Target, a CYTH domain-containing protein from Spirosoma: MILTGNQSFFELQLLAVQPSRLSTERHRPSLLELAVRSGWQRHRSVALGATLRTDELDQLVGWLRQMGQPHTRLPRLLFQDASLAFDCLTADADECLLQIKLDHDFTPAWHVNPLTPFWIPILTSRLAVQQAADDLYAQFMQLAGYE

Starting design, a 64-residue minibinder: MSAKEIAYAVLLKRAKRYKKMGLPVDDETALDYLKRVVKFLSGLDDETAKKIAKEIIEEYKKSQ

Predicted starting complex, target first:
Amino acid sequence: MILTGNQSFFELQLLAVQPSRLSTERHRPSLLELAVRSGWQRHRSVALGATLRTDELDQLVGWLRQMGQPHTRLPRLLFQDASLAFDCLTADADECLLQIKLDHDFTPAWHVNPLTPFWIPILTSRLAVQQAADDLYAQFMQLAGYE
Amino acid sequence: MSAKEIAYAVLLKRAKRYKKMGLPVDDETALDYLKRVVKFLSGLDDETAKKIAKEIIEEYKKSQ
């Protein structure tokens, strides 16, 4: 998926569902291996890491689908691993200003303080958010073998 | 580093983890994983990314 603003973008790709270390723990959701590309002004970063459980990805798809609706504004979406977070700063009928937390393995290499997260601001359309949600869902279905 | 060199390094890291878990390191899931990594890093189409991913896996097998 990709979200593009005026001087920013955020791209998220699913790479794999990480196998469980304990095969007998059927109730524990697996982690996802992700690739993130981000841009801020002239700065670019690429990072790969394991974060988000499969149930948290479902929450992200749902959050993005709801944020793609006119006049909808949801609270900040947080995950157990604090490497990523999604937030809506302001929104109207056609647009929303999102910010996305990039921390730990996803902290941009150009960020001057590696001990703090970078929040990438993205002013984008409601339609672009809907398209991002649908793309992320399609990626997950393809990765999990669902068609 | 090139997209191929980065993807090979990513395969080595994955293979180390999978060996520790007693899982296959060079199966179709590894191919699909590397195709996704190569495509992400290079922007190439699926067919070309898959071809490069196969080359990386073959190089890994020869090094074992």
């Amino acid at each position: 998926m990709i979200l593009t603003g005026n001087q920013s973008f955020f791209e998220l790709q699913l790479l794999a569902v990480q196998p469980s270390r304990l095969s007998t723990e059927r109730h524990r959701p697996s982690l996802l291996e992700l690739a993130v590309r981000s841009g801020w002004q002239r700065h670019r970063s690429v990072a790969l890491g394991a974060t988000l459980r499969t149930d948290e990805l479902d929450q992200l798809v749902g959050w993005l689908r709801q944020m793609g609706q006119p006049h909808t504004r949801l609270p900040r979406l947080l995950f157990q691993d604090a490497s990523l977070a999604f937030d809506c700063l302001t929104a109207d009928a056609d647009e929303c200003l999102l910010q996305i937390k990039l921390d730990h393995d996803f902290t941009p290499a150009w960020h001057v303080n590696p001990l703090t997260p970078f929040w990438i601001p993205i002013l984008t359309s409601r339609l672009a958010v809907q398209q991002a949600a649908d793309d992320l869902y399609a990626q997950f279905m393809q990765l999990a073998g669902y068609e | 580093m090139s997209a191929k060199e980065i993807a090979y390094a990513v395969l080595l890291k994955r293979a180390k983890r999978y060996k520790k878990m007693g899982l296959p390191v060079d199966d179709e899931t590894a191919l699909d994983y590397l195709k996704r990594v190569v495509k992400f890093l290079s922007g190439l189409d699926d067919e070309t990314a898959k071809k490069i991913a196969k080359e990386i896996i073959e190089e890994y097998k020869k090094s074992q």

The site is mainly a face of target strands and an adjoining loop. Binder helix 2 lays Y33, R36 and V37 around target L15, with F40 spanning nearby strands, while helix 1 meets target Q18, P19, R21 and E33.

All structures and effects here are computed, and none is measured experimentally. Each variant is made from the best design so far, the template, and replaces it only by ranking higher.

Binder V37, in helix 2, rests on target L15. What does V37I do?

Result: The rank is essentially unchanged, so valine stays. The extra methyl group adds contact with target L48, without evident benefit.

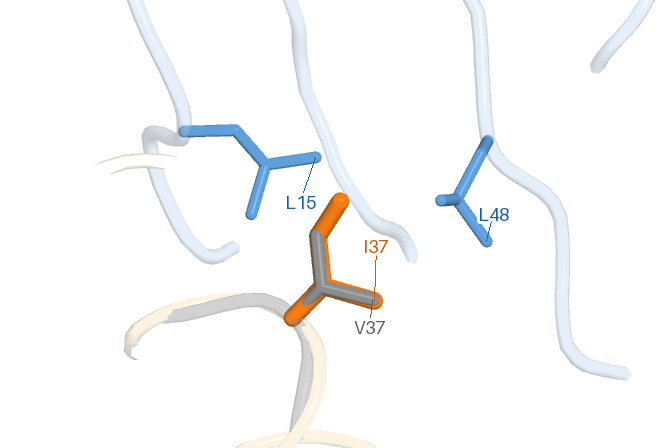
V37I, with the old side chain gray, the new one orange, and target L15 and L48 blue. The close-ups each come from a single predicted structure, whose polar contacts are dashed; a bond that most other predictions lack is treated as absent in the text.

Binder M21, in helix 1, lies against target P19 and R21; T29, in helix 2, has no steady contact. How does M21Q with T29K fare?

Result: It ranks higher and becomes the template. Q21 makes a backbone hydrogen bond with target R21, and K29 grazes target Y146 and E147. Target E33 gains a salt bridge from binder R14 and a hydrogen bond from Y18, losing one from Y33. These polar links may explain the gain, though neither mutation is isolated.

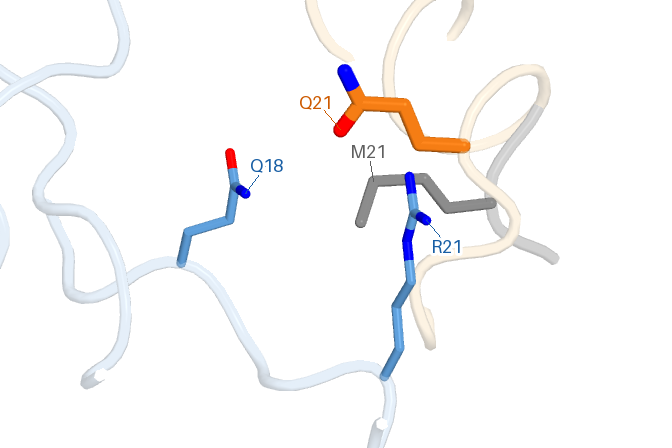
M21Q near target Q18 and R21, with the old binder laid onto the new pose.

Binder F40, in helix 2, covers target E11, Q13, A35, V36 and R37, with a backbone hydrogen bond to the last. What follows from F40Q?

Result: The predicted effect is strongly negative, and no reliable binding pose emerges. A polar amide probably cannot replace a broad ring lying across the strands.

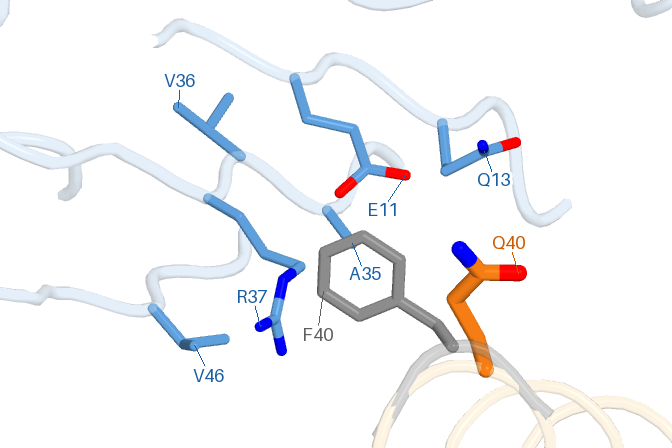
F40Q among target E11, Q13, A35, V36, R37 and V46.

Binder R17, in helix 1, forms a salt bridge with target E33; D32, in helix 2, touches target Y146. What about R17T with D32K?

Result: The variant ranks far lower and cannot be placed with confidence. Threonine cannot keep the salt bridge and lysine reverses a charge, so either could be responsible.

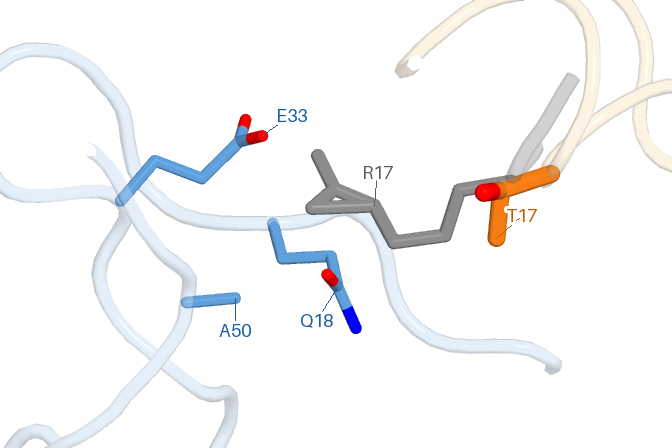
R17T near target Q18, E33 and A50, laid onto the earlier pose.

Binder loop residue L23 contacts target Q18 and R21; L41, in helix 2, brushes target R37 and V46. How do L23F and L41F perform together?

Result: They rank far lower, leaving the pose uncertain. One or both rings may be too bulky.

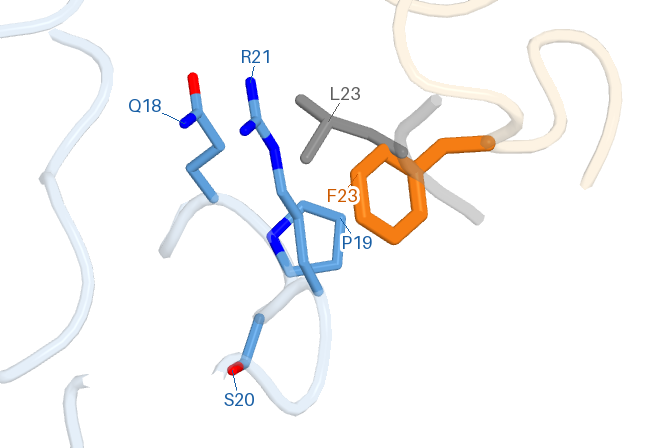
L23F beside target Q18 to R21, laid onto the earlier pose.

Binder loop residue E28 has no lasting target contact. What is the effect of E28D?

Result: The predicted effect is positive, and D28 joins the template. It makes a backbone hydrogen bond with target Y146, while binder Y33 regains contact with target A16. The shorter acid may let the loop settle closer.

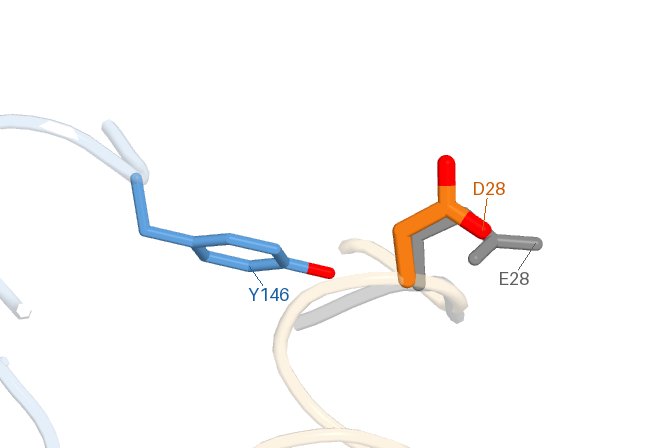
E28D beside target Y146.

Binder loop residue P24 sits on target P19, and binder D32 on target Y146. Where does P24N with D32R rank?

Result: Far lower, with no dependable pose. Losing proline's rigidity and reversing the charge at position 32 are both plausible causes.

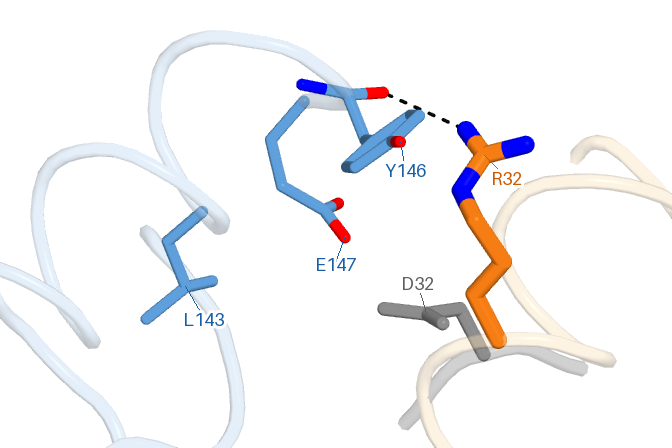
D32R near target L143, Y146 and E147.

Binder L23 now leans on target Q18, while binder D32 still meets target Y146. What happens with L23V and D32V?

Result: The predicted effect is large and negative. V32 keeps its contact, but V23 shifts to target R21 and L22, and binder Y18 loses target Q18 and its hydrogen bond to E33. This suggests a less favorable seating against the target loop.

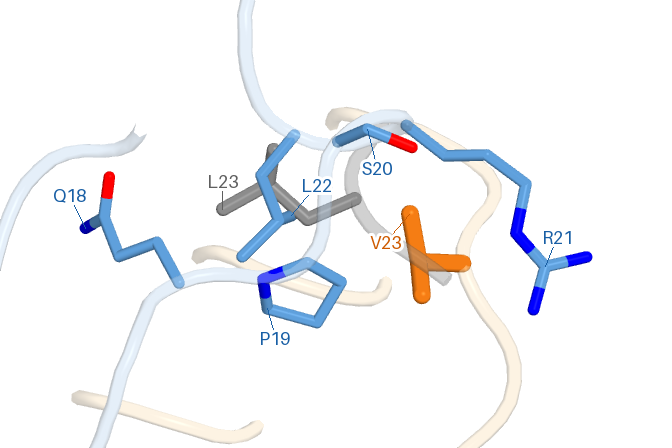
L23V beside target Q18 to L22.

Binder Y33, in helix 2, contacts target L15, A16 and E33. How does Y33W compare?

Result: It ranks far lower. Tryptophan keeps target L15 and A16 but loses E33, and binder R14 and Y18 lose some packing too. The larger ring probably disturbs the cluster around target E33.

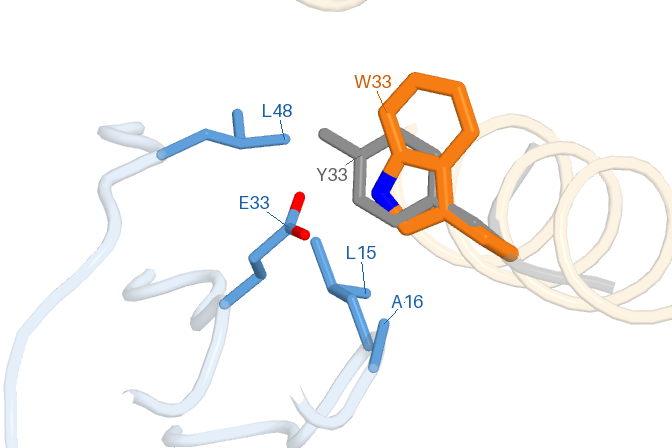
Y33W among target L15, A16, E33 and L48.

Binder D32 touches target Y146, and binder F40 spans its strand patch, including target V46. What comes of D32T with F40L?

Result: The rank falls sharply, and the binder has no clear placement. Together with F40Q, this suggests that the patch needs an aromatic ring, although D32T may contribute.

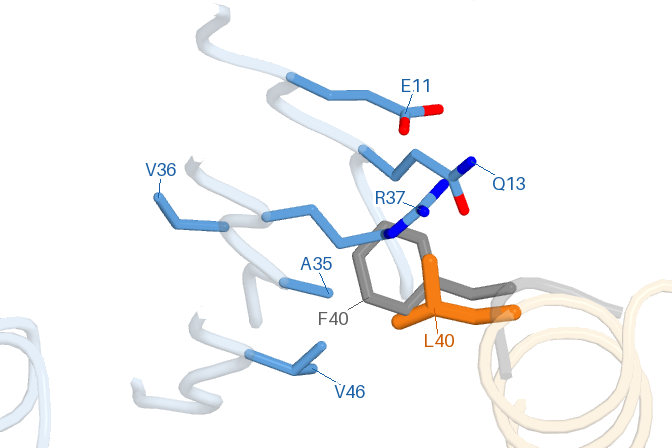
F40L among target E11, Q13, A35, V36, R37 and V46.

Binder R14, in helix 1, lies against target E33 and forms a salt bridge with it. What does R14N do?

Result: Its predicted effect is strongly negative. The short, neutral asparagine hardly reaches target E33; binder Y18 loses its hydrogen bond there, and both Y18 and L23 leave target Q18. Arginine appears to hold its neighbors in place as well as pairing charges.

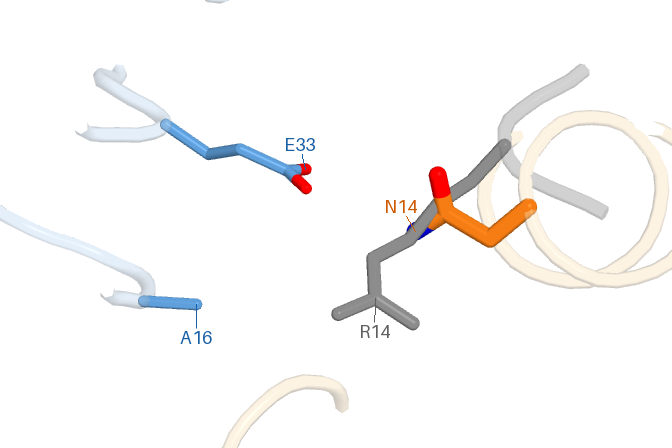
R14N near target A16 and E33.

Neither binder D26, in the loop, nor K35, in helix 2, steadily contacts the target. How does D26F with K35I fare?

Result: It ranks higher, and both mutations carry forward. Neither new residue engages the target. Binder L23 gains target P19 and binder R36 bonds to the backbone of target L15, while binder P24, D28 and D32 lose contacts. These exchanges do not clearly explain the gain.

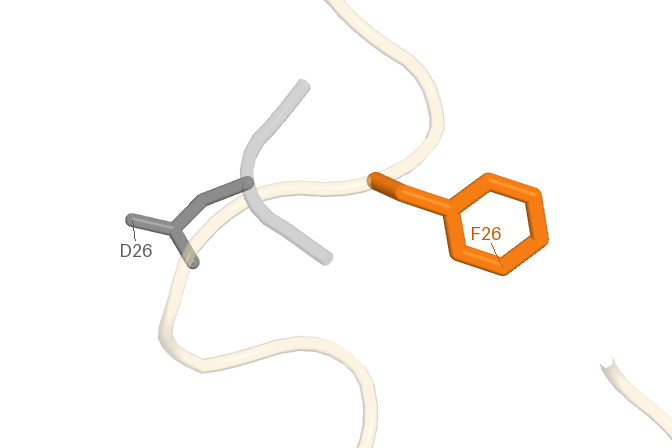
D26F, with the old binder laid onto the new pose and no target residue close enough to draw.

Binder D32 now lacks a steady partner, and binder V37 rests on target L48. What is the effect of D32N with V37A?

Result: The predicted effect is negative. N32 stays unengaged, and A37 only skims target L15 and L48, perhaps leaving that hydrophobic patch underfilled.

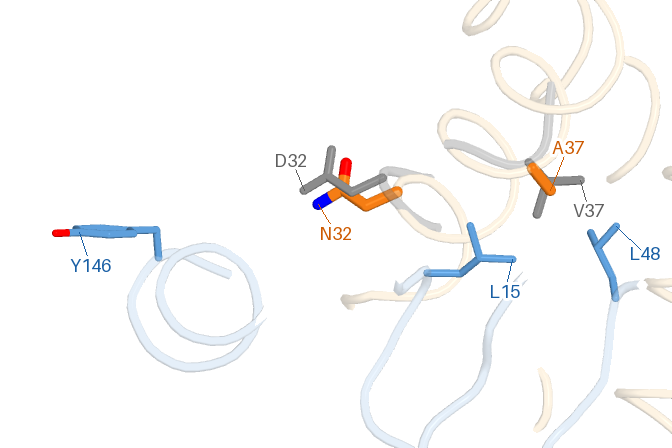
V37A and D32N with target L15, L48 and Y146.

Binder Y18, in helix 1, touches target Q18 and P19 and hydrogen-bonds to E33; binder L23 meets target Q18, P19 and R21. What about Y18F with L23F?

Result: The pair ranks far lower. F18 keeps only target P19, F23 moves to target P19, S20 and R21, and binder K13 and R17 lose contacts. The missing hydroxyl is a likely cause, but bulk at position 23 may also matter.

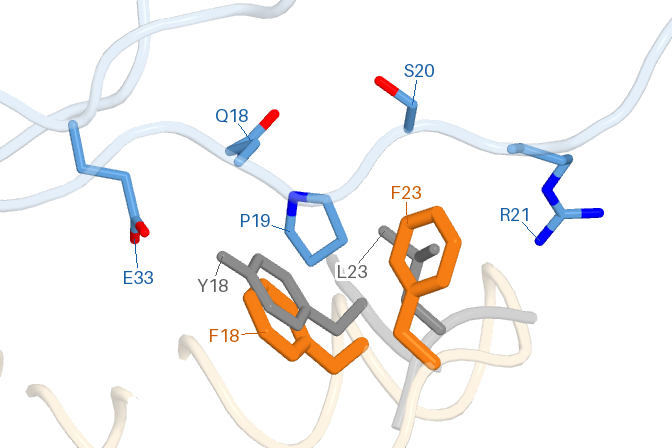
L23F and Y18F with target Q18 to R21 and E33.

Binder V37 contacts target L48, whereas S42, in helix 2, has no stable contact. Where does V37A with S42T rank?

Result: Lower. T42 finds no partner, and A37 scarcely reaches target L15 and L48. Binder L41 gains target V46, but binder K13, R14 and R17 lose contacts. Thinner packing at position 37 may again contribute.

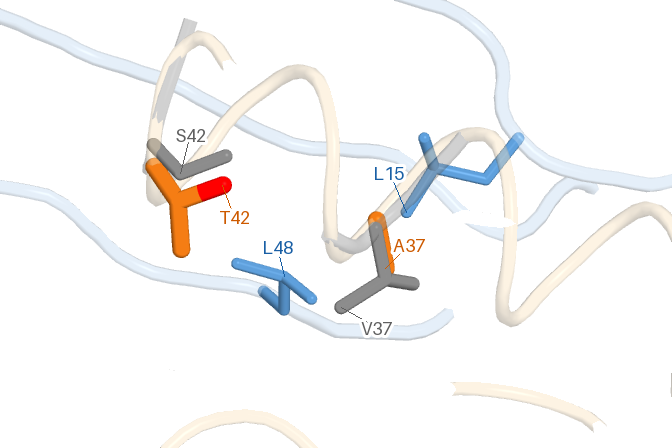
V37A and S42T with target L15 and L48.

Binder I6, in helix 1, has no steady contact, while V37 sits on target L48. How do I6L and V37A perform together?

Result: The predicted effect is strongly negative. L6 gains no contact, and A37 just brushes target L15 and L48. The contacts do not explain so large a drop.

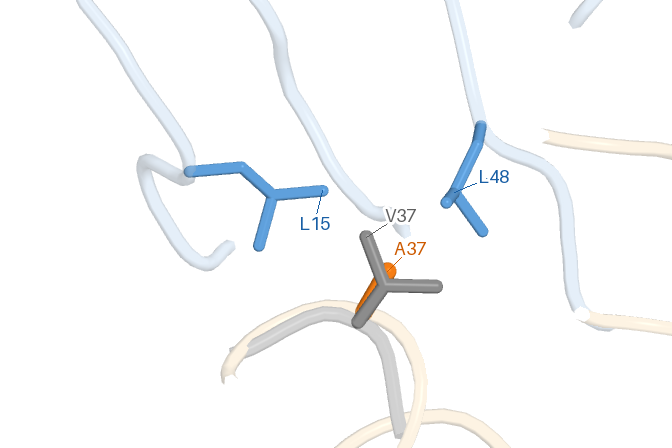
V37A beside target L15 and L48.

Binder S63, in helix 3, has no regular target partner. What does S63A do?

Result: The predicted effect is about neutral, and serine stays. Alanine is equally uninvolved at the interface.

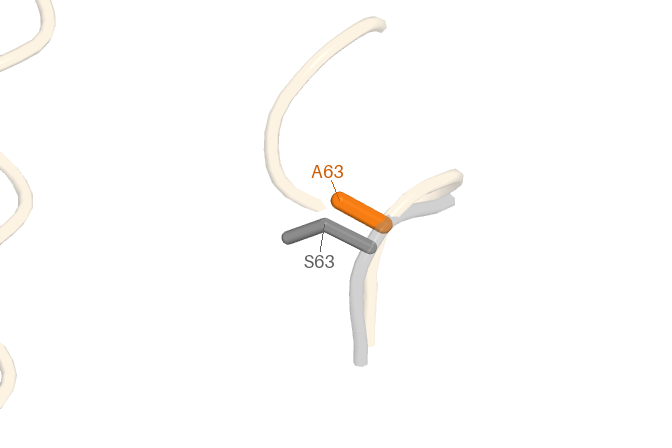
S63A, with no target residue close enough to draw.

What if S63A, away from the interface, accompanies V37A, which replaces the valine on target L48?

Result: The variant ranks lower, with A37 only grazing target L15 and L48. Since S63A alone is neutral, the loss probably comes from V37A.

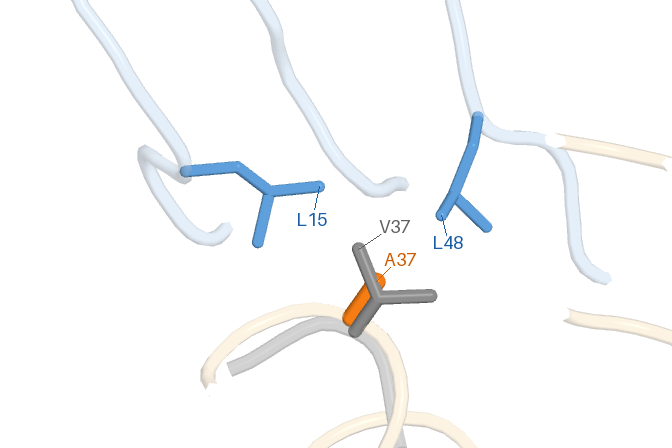
V37A near target L15 and L48.

Binder V10, in helix 1, and V37 both lie against target L48. How does V10G with V37A fare?

Result: It ranks higher and becomes the template. G10 hardly touches target L48, but A37 now sits against target L15. Binder K13 hydrogen-bonds to the backbone of target L48, binder R36 gains target L143, and binder F40 loses target V46. Shrinking both residues may let the helices settle closer, closing a gap that alanine otherwise leaves. V10G is untested alone.

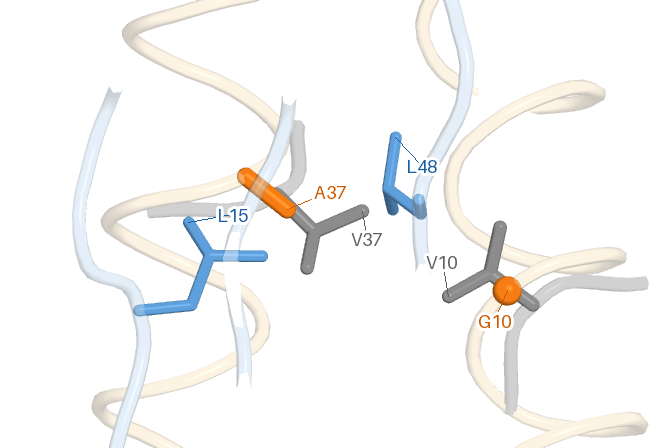
V37A and V10G with target L15 and L48.

This variant is the best overall and ranks far higher than the start, with a confidently predicted interface. It carries V10G, M21Q, D26F, E28D, T29K, K35I and V37A.

Final design: MSAKEIAYAGLLKRAKRYKKQGLPVFDDKALDYLIRAVKFLSGLDDETAKKIAKEIIEEYKKSQ

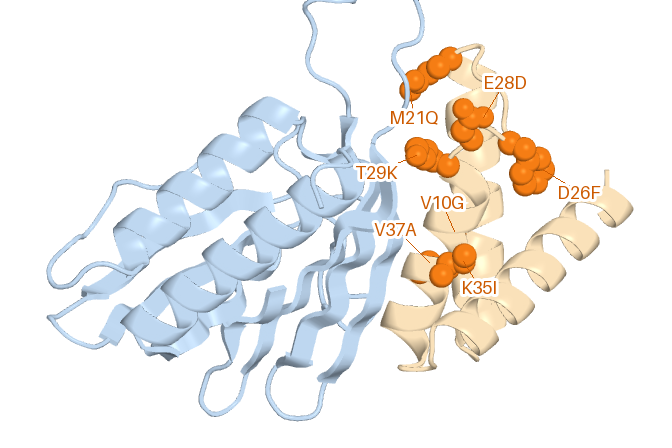
The final complex, with the target pale blue, the binder pale orange and side chains that differ from the start as orange spheres.

The predictions favor a binder with phenylalanine at position 40, covering the target strands around Q13 and A35 to R37. Around target E33, they favor long, positive side chains at binder positions 14 and 17 and tyrosines at 18 and 33. Single mutations support F40, R14 and Y33 most directly. Binder Q21 and L23 suit the target loop from Q18 to R21, while binder K13 and R36 offer hydrogen bonds to the target backbone. Near target L15 and L48, small residues at binder positions 10 and 37 are favored as a pair.

The predictions argue against glutamine at binder position 40, asparagine at 14, tryptophan at 33, and alanine at 37 while V10 remains. Replacing binder R17, Y18, L23 or D32 also looks unfavorable, though that evidence comes only from paired mutations.